# Side-chain replacements in a minibinder against ImmR

The target was the HTH-type transcriptional regulator ImmR from Bacillota.

Target sequence: MYFDAKEFGKRLHDVHTSCGITQEELAVRLGLASKQHVSRMENGERSCSIDLLIELSCILHVSTDYLLMGSEPSKEEVKNDLLSIISELSTIAKKI

Starting binder sequence: SEAEKFIKAFKEILEIALEDPAAGQRAFAEAMKGRSLEFILDSLIEALREVMGVSYEELIEVLRREIKSGKLSPKAKRVFRILVIRIQEKIKAQ

Predicted starting complex, target first:
């Protein structure tokens, strides 16, 4: 088992930016004093506690396995998810 | 072409799912049979772009706005993120 703090930080950055959540917003939701804590985690300069990891997983709606190790859902899991939310996609397309 | 047929089919499925979610799901399940995830995502992205009349960049912004809205289920948020990433890959490949 191997943890890579730089890869963890890269995945954290990719996820919160894909959600449109800024470092400042994330720091506020995590109860951190400043966005610098988030920035340092993204750069691999600061460790992430287990409690903080769990909160990140909940806020960003990604597994802890993805954040820690880059584990992704299977293609079949993604197909099933897509099927279940096709009506939400239809609603978005209509609103525009 | 084969891609054009699937894009047209997905556009119809989006309309069906709006009025009758169960029928839309059944039609979508049928359309996905035997197709790779990549083909399905690419075809769906093009169908969404055509229906909405937007660029790739504009579609990303719409999807990101919905992710932030707090109204999407966790499953929908995951899928919308996957779509954003796939669109970004398509932009880079140009």
């Amino acid at each position: 088992m191997y943890f890579d703090a730089k890869e963890f930080g890269k995945r954290l950055h990719d996820v919160h930016t894909s959600c449109g959540i800024t470092q400042e917003e994330l720091a506020v939701r995590l109860g951190l004093a400043s966005k610098q804590h988030v920035s340092r985690m993204e750069n691999g300069e600061r460790s992430c506690s287990i409690d903080l990891l769990i909160e990140l997983s909940c806020i960003l709606h990604v597994s802890t396995d993805y954040l820690l190790m880059g584990s992704e859902p299977s293609k079949e899991e993604v197909k099933n998810d897509l099927l279940s939310i096709i009506s939400e996609l239809s609603t978005i397309a209509k609103k525009i | 072409s084969e891609a054009e047929k699937f894009i047209k089919a997905f556009k119809e499925i989006l309309e069906i799912a709006l009025e009758d979610p169960a029928a839309g799901q059944r039609a979508f399940a049928e359309a996905m049979k035997g197709r790779s995830l990549e083909f399905i995502l690419d075809s769906l992205i093009e169908a969404l772009r055509e229906v909405m009349g937007v660029s790739y960049e504009e579609l990303i912004e719409v999807l990101r706005r919905e992710i932030k809205s707090g109204k999407l289920s966790p499953k929908a948020k995951r899928v919308f993120r996957i779509l954003v990433i796939r669109i970004q890959e398509k932009i880079k490949a140009q």

Every structure and binding outcome described here was predicted by computation, not measured.

## Mutant 1

Incorporating Leu18 to His, Arg35 to Lys, Lys68 to Arg and Val79 to Ile into the binder was not predicted to alter affinity. His18 lost the packing against target Ser90, but the conservative replacements kept their main partners: Lys35 its backbone hydrogen bond to target Lys79, Arg68 the salt bridge to target Glu25, and Ile79 the packing against target Asp81, Leu82 and Ile85. The starting design remained the template, the best design so far.

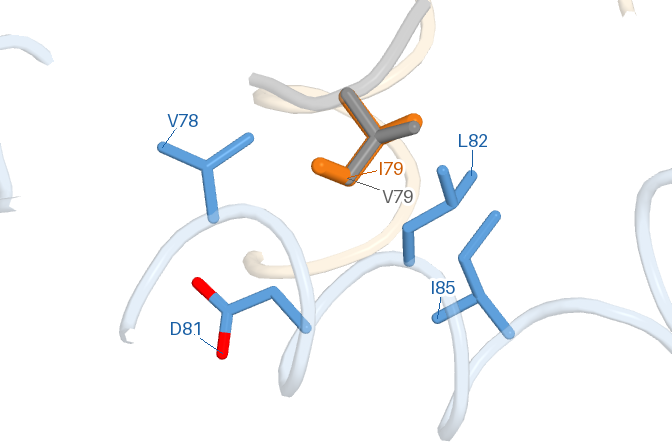
Binder Val79 to Ile, with the old side chain gray, the new one orange, and target Val78, Asp81, Leu82 and Ile85 blue. Here and below, any dashes link polar atoms that lie close in one sampled model; some don't hold up in repeat predictions, and the text doesn't count them.

## Mutant 2

Introduced together, Lys5 to Arg, Leu18 to Tyr, Arg64 to Gln and Gln88 to Arg were a predicted improvement for binding. Where Arg64 had only grazed the surface, Gln64 hydrogen-bonded to the backbone of target Thr17 and Ser18 and lay against Cys19 and Gly20. Arg88 also bonded to target Thr17, Tyr18 extended the packing to target Thr91, and Arg5 made no lasting contact. The new hydrogen bonds probably helped, although no replacement was isolated. All four entered the template.

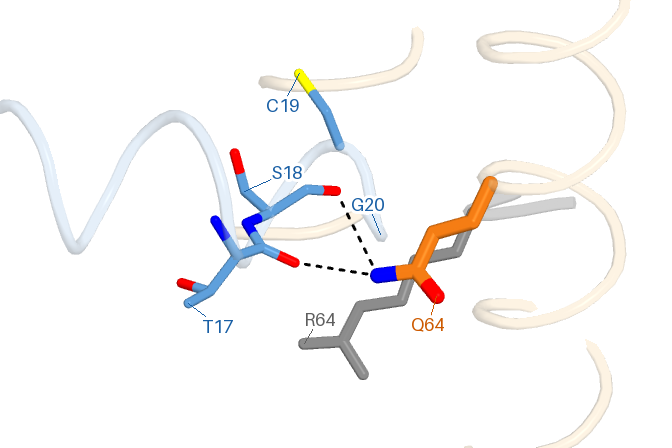
Binder Arg64 to Gln beside target Thr17, Ser18, Cys19 and Gly20.

## Mutant 3

Introducing Gln64 to Met and Arg78 to Lys was predicted to lower binding sharply. Met64, lacking an amide to donate hydrogen bonds, lost steady contact with the target. Lys78 paired with target Glu77 as well as Asp81, but the binder shifted and its Lys68 lost the salt bridge to target Glu25. Either replacement could have contributed.

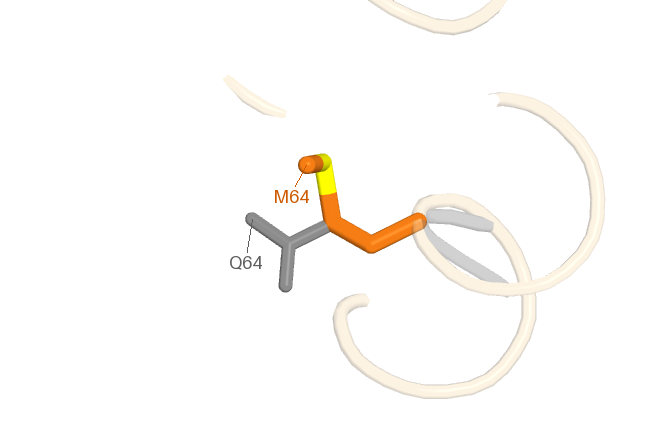
Binder Gln64 to Met, with the old binder laid onto the new pose and no target residue near enough to draw.

## Mutant 4

With Tyr18 to Arg, Phe28 to Asp, Val62 to Glu and Lys68 to His, the binder was expected to bind far less readily. It could not be placed reliably, so its contacts were unknown. Putting a charge where Phe28 had covered target Leu82, Leu83 and Ile86 was one plausible cause. A shorter, mostly neutral histidine would also be a poor partner for target Glu25.

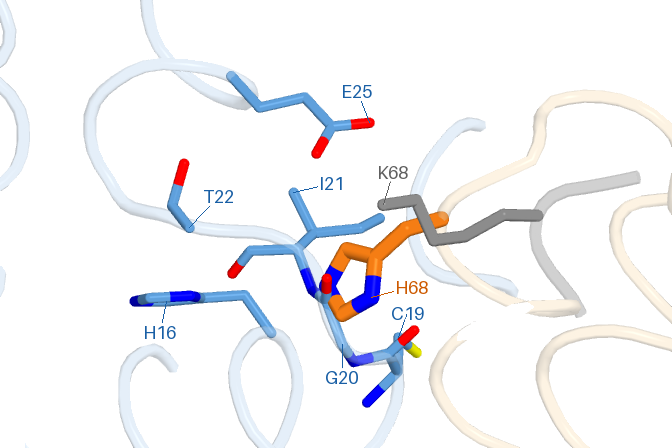
Binder Lys68 to His, laid onto the template's pose, near target Cys19, Gly20 and Glu25.

## Mutant 5

Incorporating Phe28 to Met, Leu44 to Ile, Val51 to His and Arg88 to His reduced the predicted affinity. Met28 no longer reached target Leu82, and His88 gave up the hydrogen bonds to target Thr17. Ile44 still met target Leu82, and His51 added a hydrogen bond to the backbone of target Ala93. The losses apparently outweighed this bond and some new packing elsewhere.

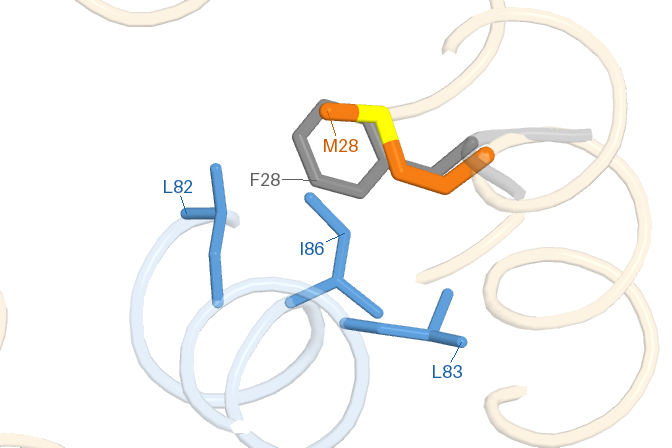
Binder Phe28 to Met beside target Leu82, Leu83 and Ile86.

## Mutant 6

Introduced alone, Leu14 to Thr was a neutral change for modelled binding. The smaller side chain stayed against target Ser90 and exchanged Leu89 for Ala93. Binder Leu44 picked up target Leu89, suggesting that surrounding residues compensated. The template was unchanged.

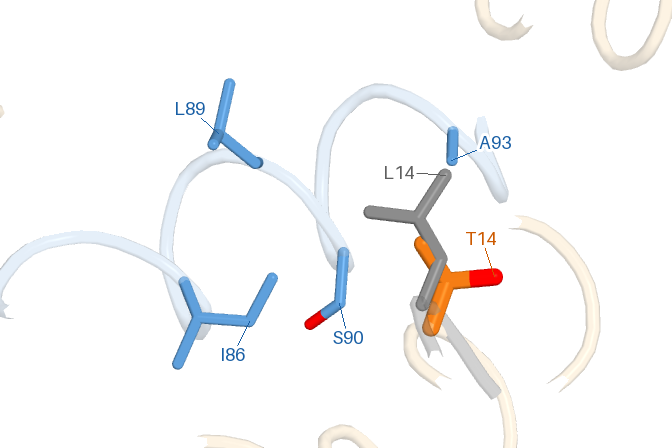
Binder Leu14 to Thr among target Ile86, Leu89, Ser90 and Ala93.

## Mutant 7

Introducing Val51 to Glu was predicted to leave binding intact. Valine had rested against target Ala93, whereas glutamate only brushed it. This contact seemed to contribute little, and the replacement was not kept.

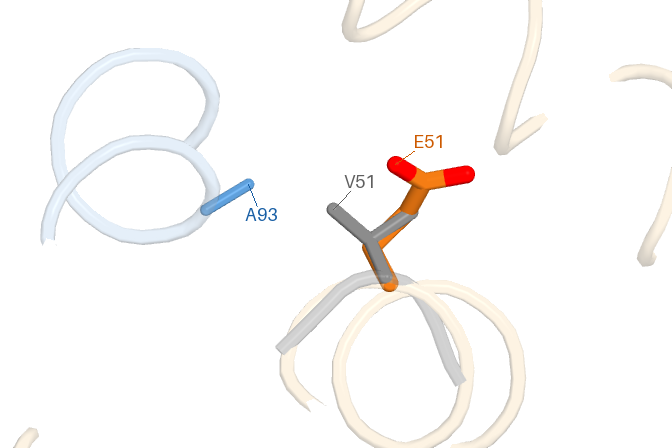
Binder Val51 to Glu near target Ala93.

## Mutant 8

Carrying Val51 to Ala, the binder was expected to bind much as before. Alanine also made only marginal contact with target Ala93. Tolerance of both a small and a charged side chain suggested that binder position 51 was peripheral. The template retained valine.

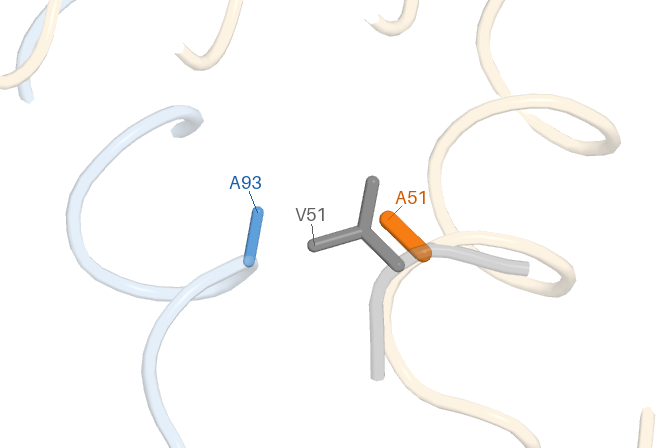
Binder Val51 to Ala near target Ala93.

## Mutant 9

Incorporating Ala3 to Ser, Val51 to Glu, Val54 to Ile and Val79 to Ile did not appreciably alter the computed affinity. The first three new side chains had no persistent target partner. Ile79 again matched valine's packing against target Asp81, Leu82 and Ile85, so the site appeared to accept an extra carbon without benefit. None was carried forward.

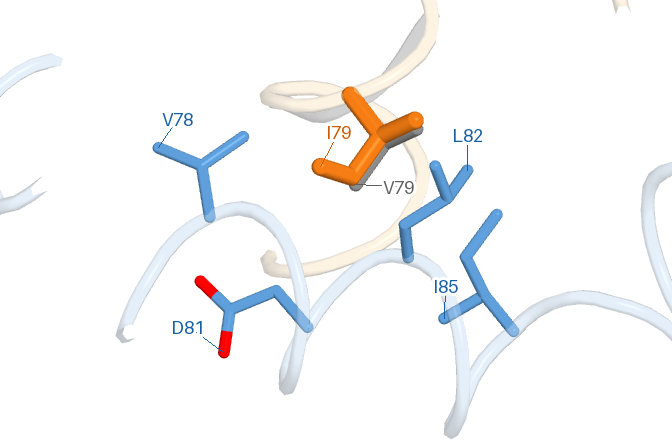
Binder Val79 to Ile beside target Val78, Asp81, Leu82 and Ile85.

## Mutant 10

Introduced together, Ile67 to His, Pro74 to Glu, Val79 to Lys and Ile82 to Val were a severe setback for predicted binding. No dependable model of the complex emerged. Lys79 may have forced a charge against the nonpolar target Leu82 and Ile85. However, the replacements also altered the side chains that had contacted target Cys19 and Val78, leaving the cause unresolved.

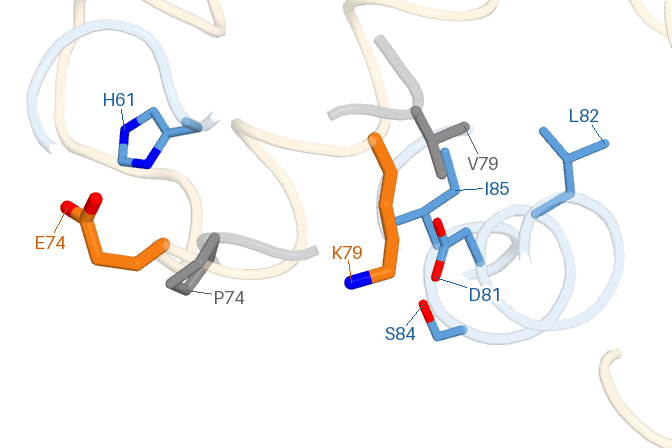
Binder Val79 to Lys and Pro74 to Glu, with target His61, Asp81, Leu82 and Ile85.

## Mutant 11

Introducing Pro74 to Gly and Lys77 to Val was predicted to raise binding. Gly74, like proline, only skimmed target His61, while Val77 kept the packing against that histidine without lysine's hydrogen bond. Binder Lys75 and Arg88 also lost contacts, so the contacts did not explain the gain. Both replacements joined the template.

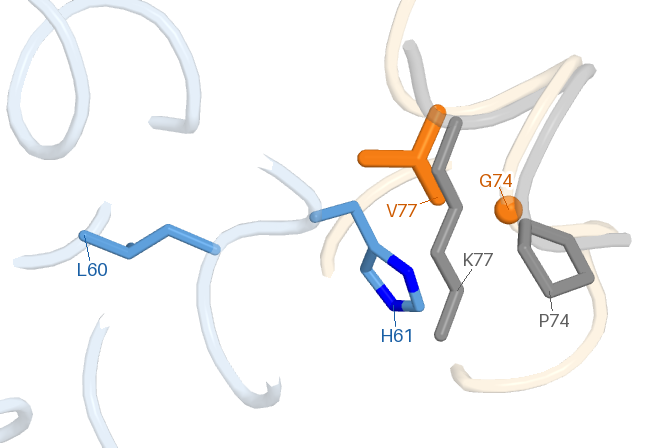
Binder Lys77 to Val and Pro74 to Gly near target Leu60 and His61.

## Mutant 12

With Gln64 to Trp, the binder was expected to bind much less readily. Tryptophan covered target Thr17 through Gly20 and bonded to the backbone of Thr17 and Cys19, but no longer to that of Ser18. Binder Lys68, Arg81 and Ile85 lost contacts with target Glu25, Cys19 and Ser18, respectively. The bulky ring probably made its own contacts at its neighbours' expense.

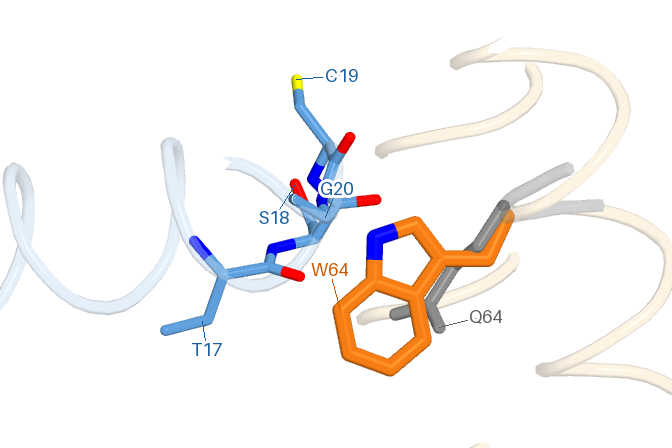
Binder Gln64 to Trp beside target Thr17, Ser18, Cys19 and Gly20.

## Mutant 13

Incorporating Ala29 to Trp and Arg81 to Tyr greatly reduced the predicted affinity. Trp29 still met target Leu83. Arg81 had lain against target Val15, Ser18 and Cys19 and bonded to the backbone of His61, whereas Tyr81 engaged target Cys48, Ile50, Leu53 and Leu68. Binder Gln64 also lost part of its hold. The rearrangement appeared unfavourable, though neither replacement was tested alone.

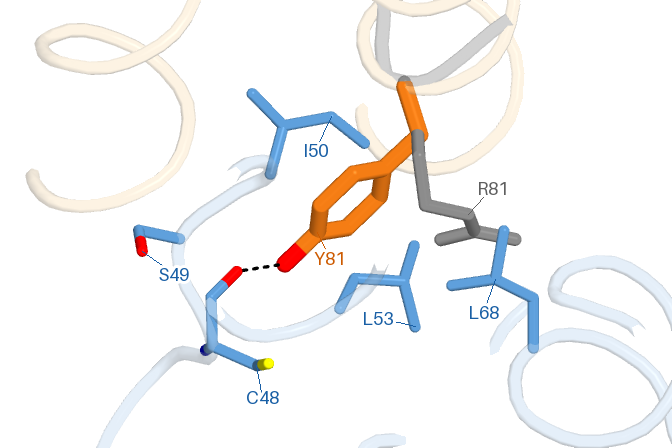
Binder Arg81 to Tyr, with the old binder laid onto the new pose, near target Cys48, Ile50, Leu53 and Leu68.

## Mutant 14

Introduced alone, Gln64 to Glu was a setback for modelled binding. Glu64 made no steady contact, and binder Lys68 lost its bonds to target Gly20 and Glu25. Glutamate resembles glutamine in shape but is negatively charged and cannot donate hydrogen bonds to backbone carbonyls, which suggested that the neutral amide mattered.

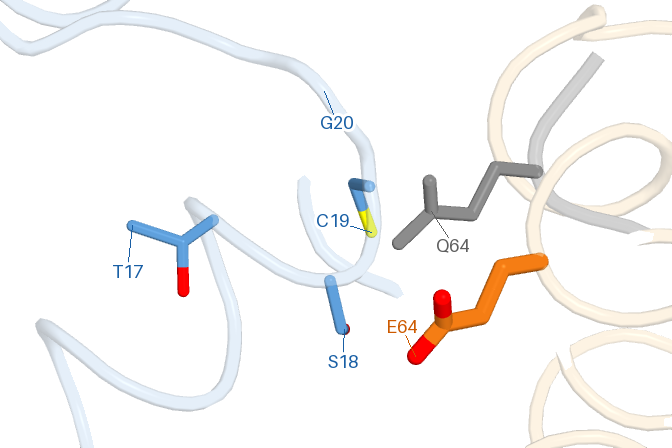
Binder Gln64 to Glu near target Thr17, Ser18, Cys19 and Gly20.

## Mutant 15

Introducing Arg78 to Ser left predicted binding essentially intact. Serine gave up the salt bridge to target Asp81 and most of the contact with target His61. These interactions seemed dispensable, or were offset by a new backbone hydrogen bond from binder Ser73 to target Glu88. The template kept arginine.

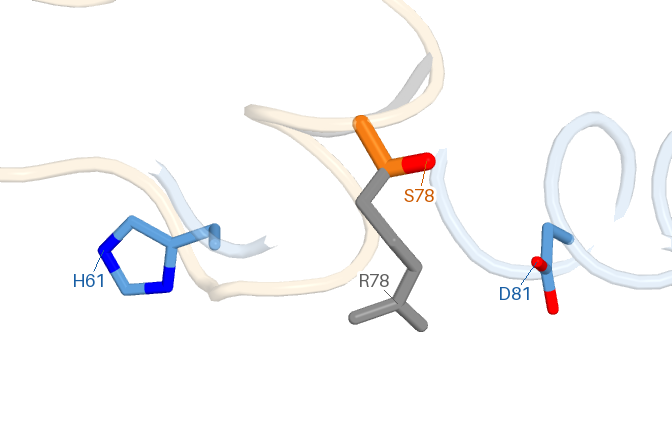
Binder Arg78 to Ser near target His61 and Asp81.

## Mutant 16

Carrying Tyr18 to Trp and Gln64 to Val, the binder was expected to bind far less readily. Trp18 preserved the packing against target Ser90, Thr91 and Lys94, but the short, nonpolar Val64 lost the hydrogen bonds and scarcely reached the target. Binder Arg78 also lost its salt bridge. Given the earlier results at position 64, valine was the likelier cause.

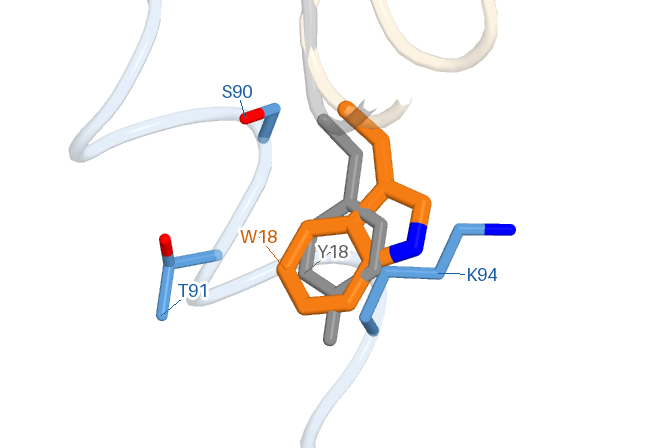
Binder Tyr18 to Trp beside target Ser90, Thr91 and Lys94.

## Mutant 17

Incorporating Ile85 to Val boosted the predicted affinity. The shorter side chain largely withdrew from target Ser18, and binder Arg81 lost its hydrogen bond to the backbone of target His61. These losses offered no explanation for the gain. Val85 was adopted into the template.

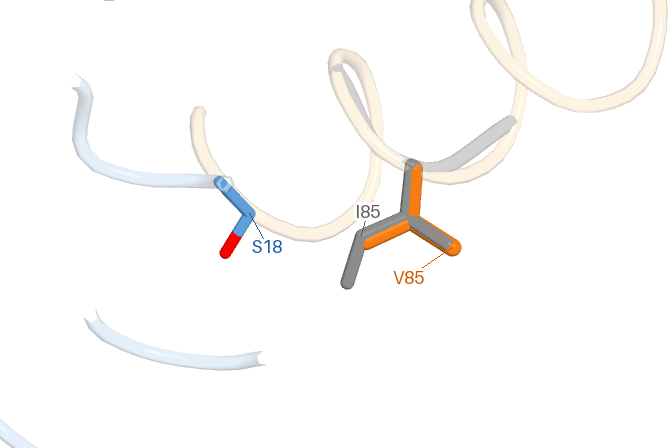
Binder Ile85 to Val near target Ser18.

## Final design

Mutant 17 was the best design overall and was predicted to bind far better than the starting binder. It carried Lys5 to Arg, Leu18 to Tyr, Arg64 to Gln, Pro74 to Gly, Lys77 to Val, Ile85 to Val and Gln88 to Arg.

Final binder sequence: SEAERFIKAFKEILEIAYEDPAAGQRAFAEAMKGRSLEFILDSLIEALREVMGVSYEELIEVLQREIKSGKLSGKAVRVFRILVVRIREKIKAQ

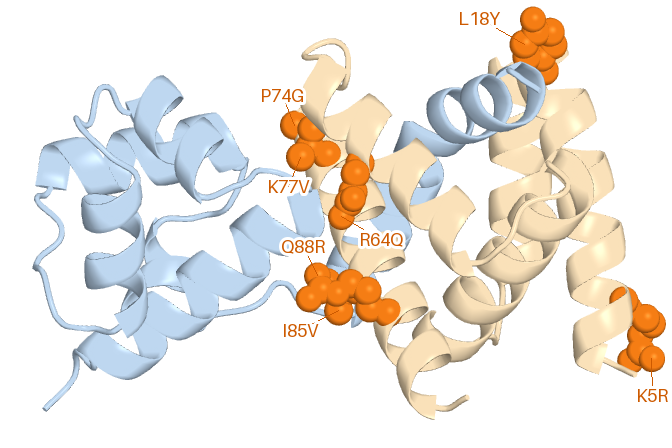
The final complex, with the target pale blue, the binder pale orange, and side chains that differ from the start as orange spheres.

## What the predictions favoured

The predictions favoured a largely nonpolar binder face along the target's C-terminal helix. Binder Phe28, Leu44, Val79 and Phe80 together covered target Leu82, Leu83, Ile85, Ile86, Leu89 and Ile92, while binder Tyr18 lay against target Ser90, Thr91 and Lys94. Valine or isoleucine suited binder position 79. Charges at 28 or 79 appeared best avoided, although each was tried only alongside other replacements.

The clearest preference was for glutamine at binder position 64, whose moderate size and neutral amide seemed to suit the backbone of target Thr17 and Ser18. Glutamate and tryptophan each weakened predicted binding, as did combinations containing methionine or valine. Nearby, the favoured designs kept a long, positive side chain at binder position 68 opposite target Glu25, and arginine at binder positions 81 and 88.

The predictions also favoured binder Val85 and the pairing of Gly74 with Val77, for reasons the contacts did not reveal, whereas positions 14, 51 and 78 tolerated the single replacements tried. Added bulk that gained local contacts while disturbing those around target Thr17 to Glu25 was disfavoured.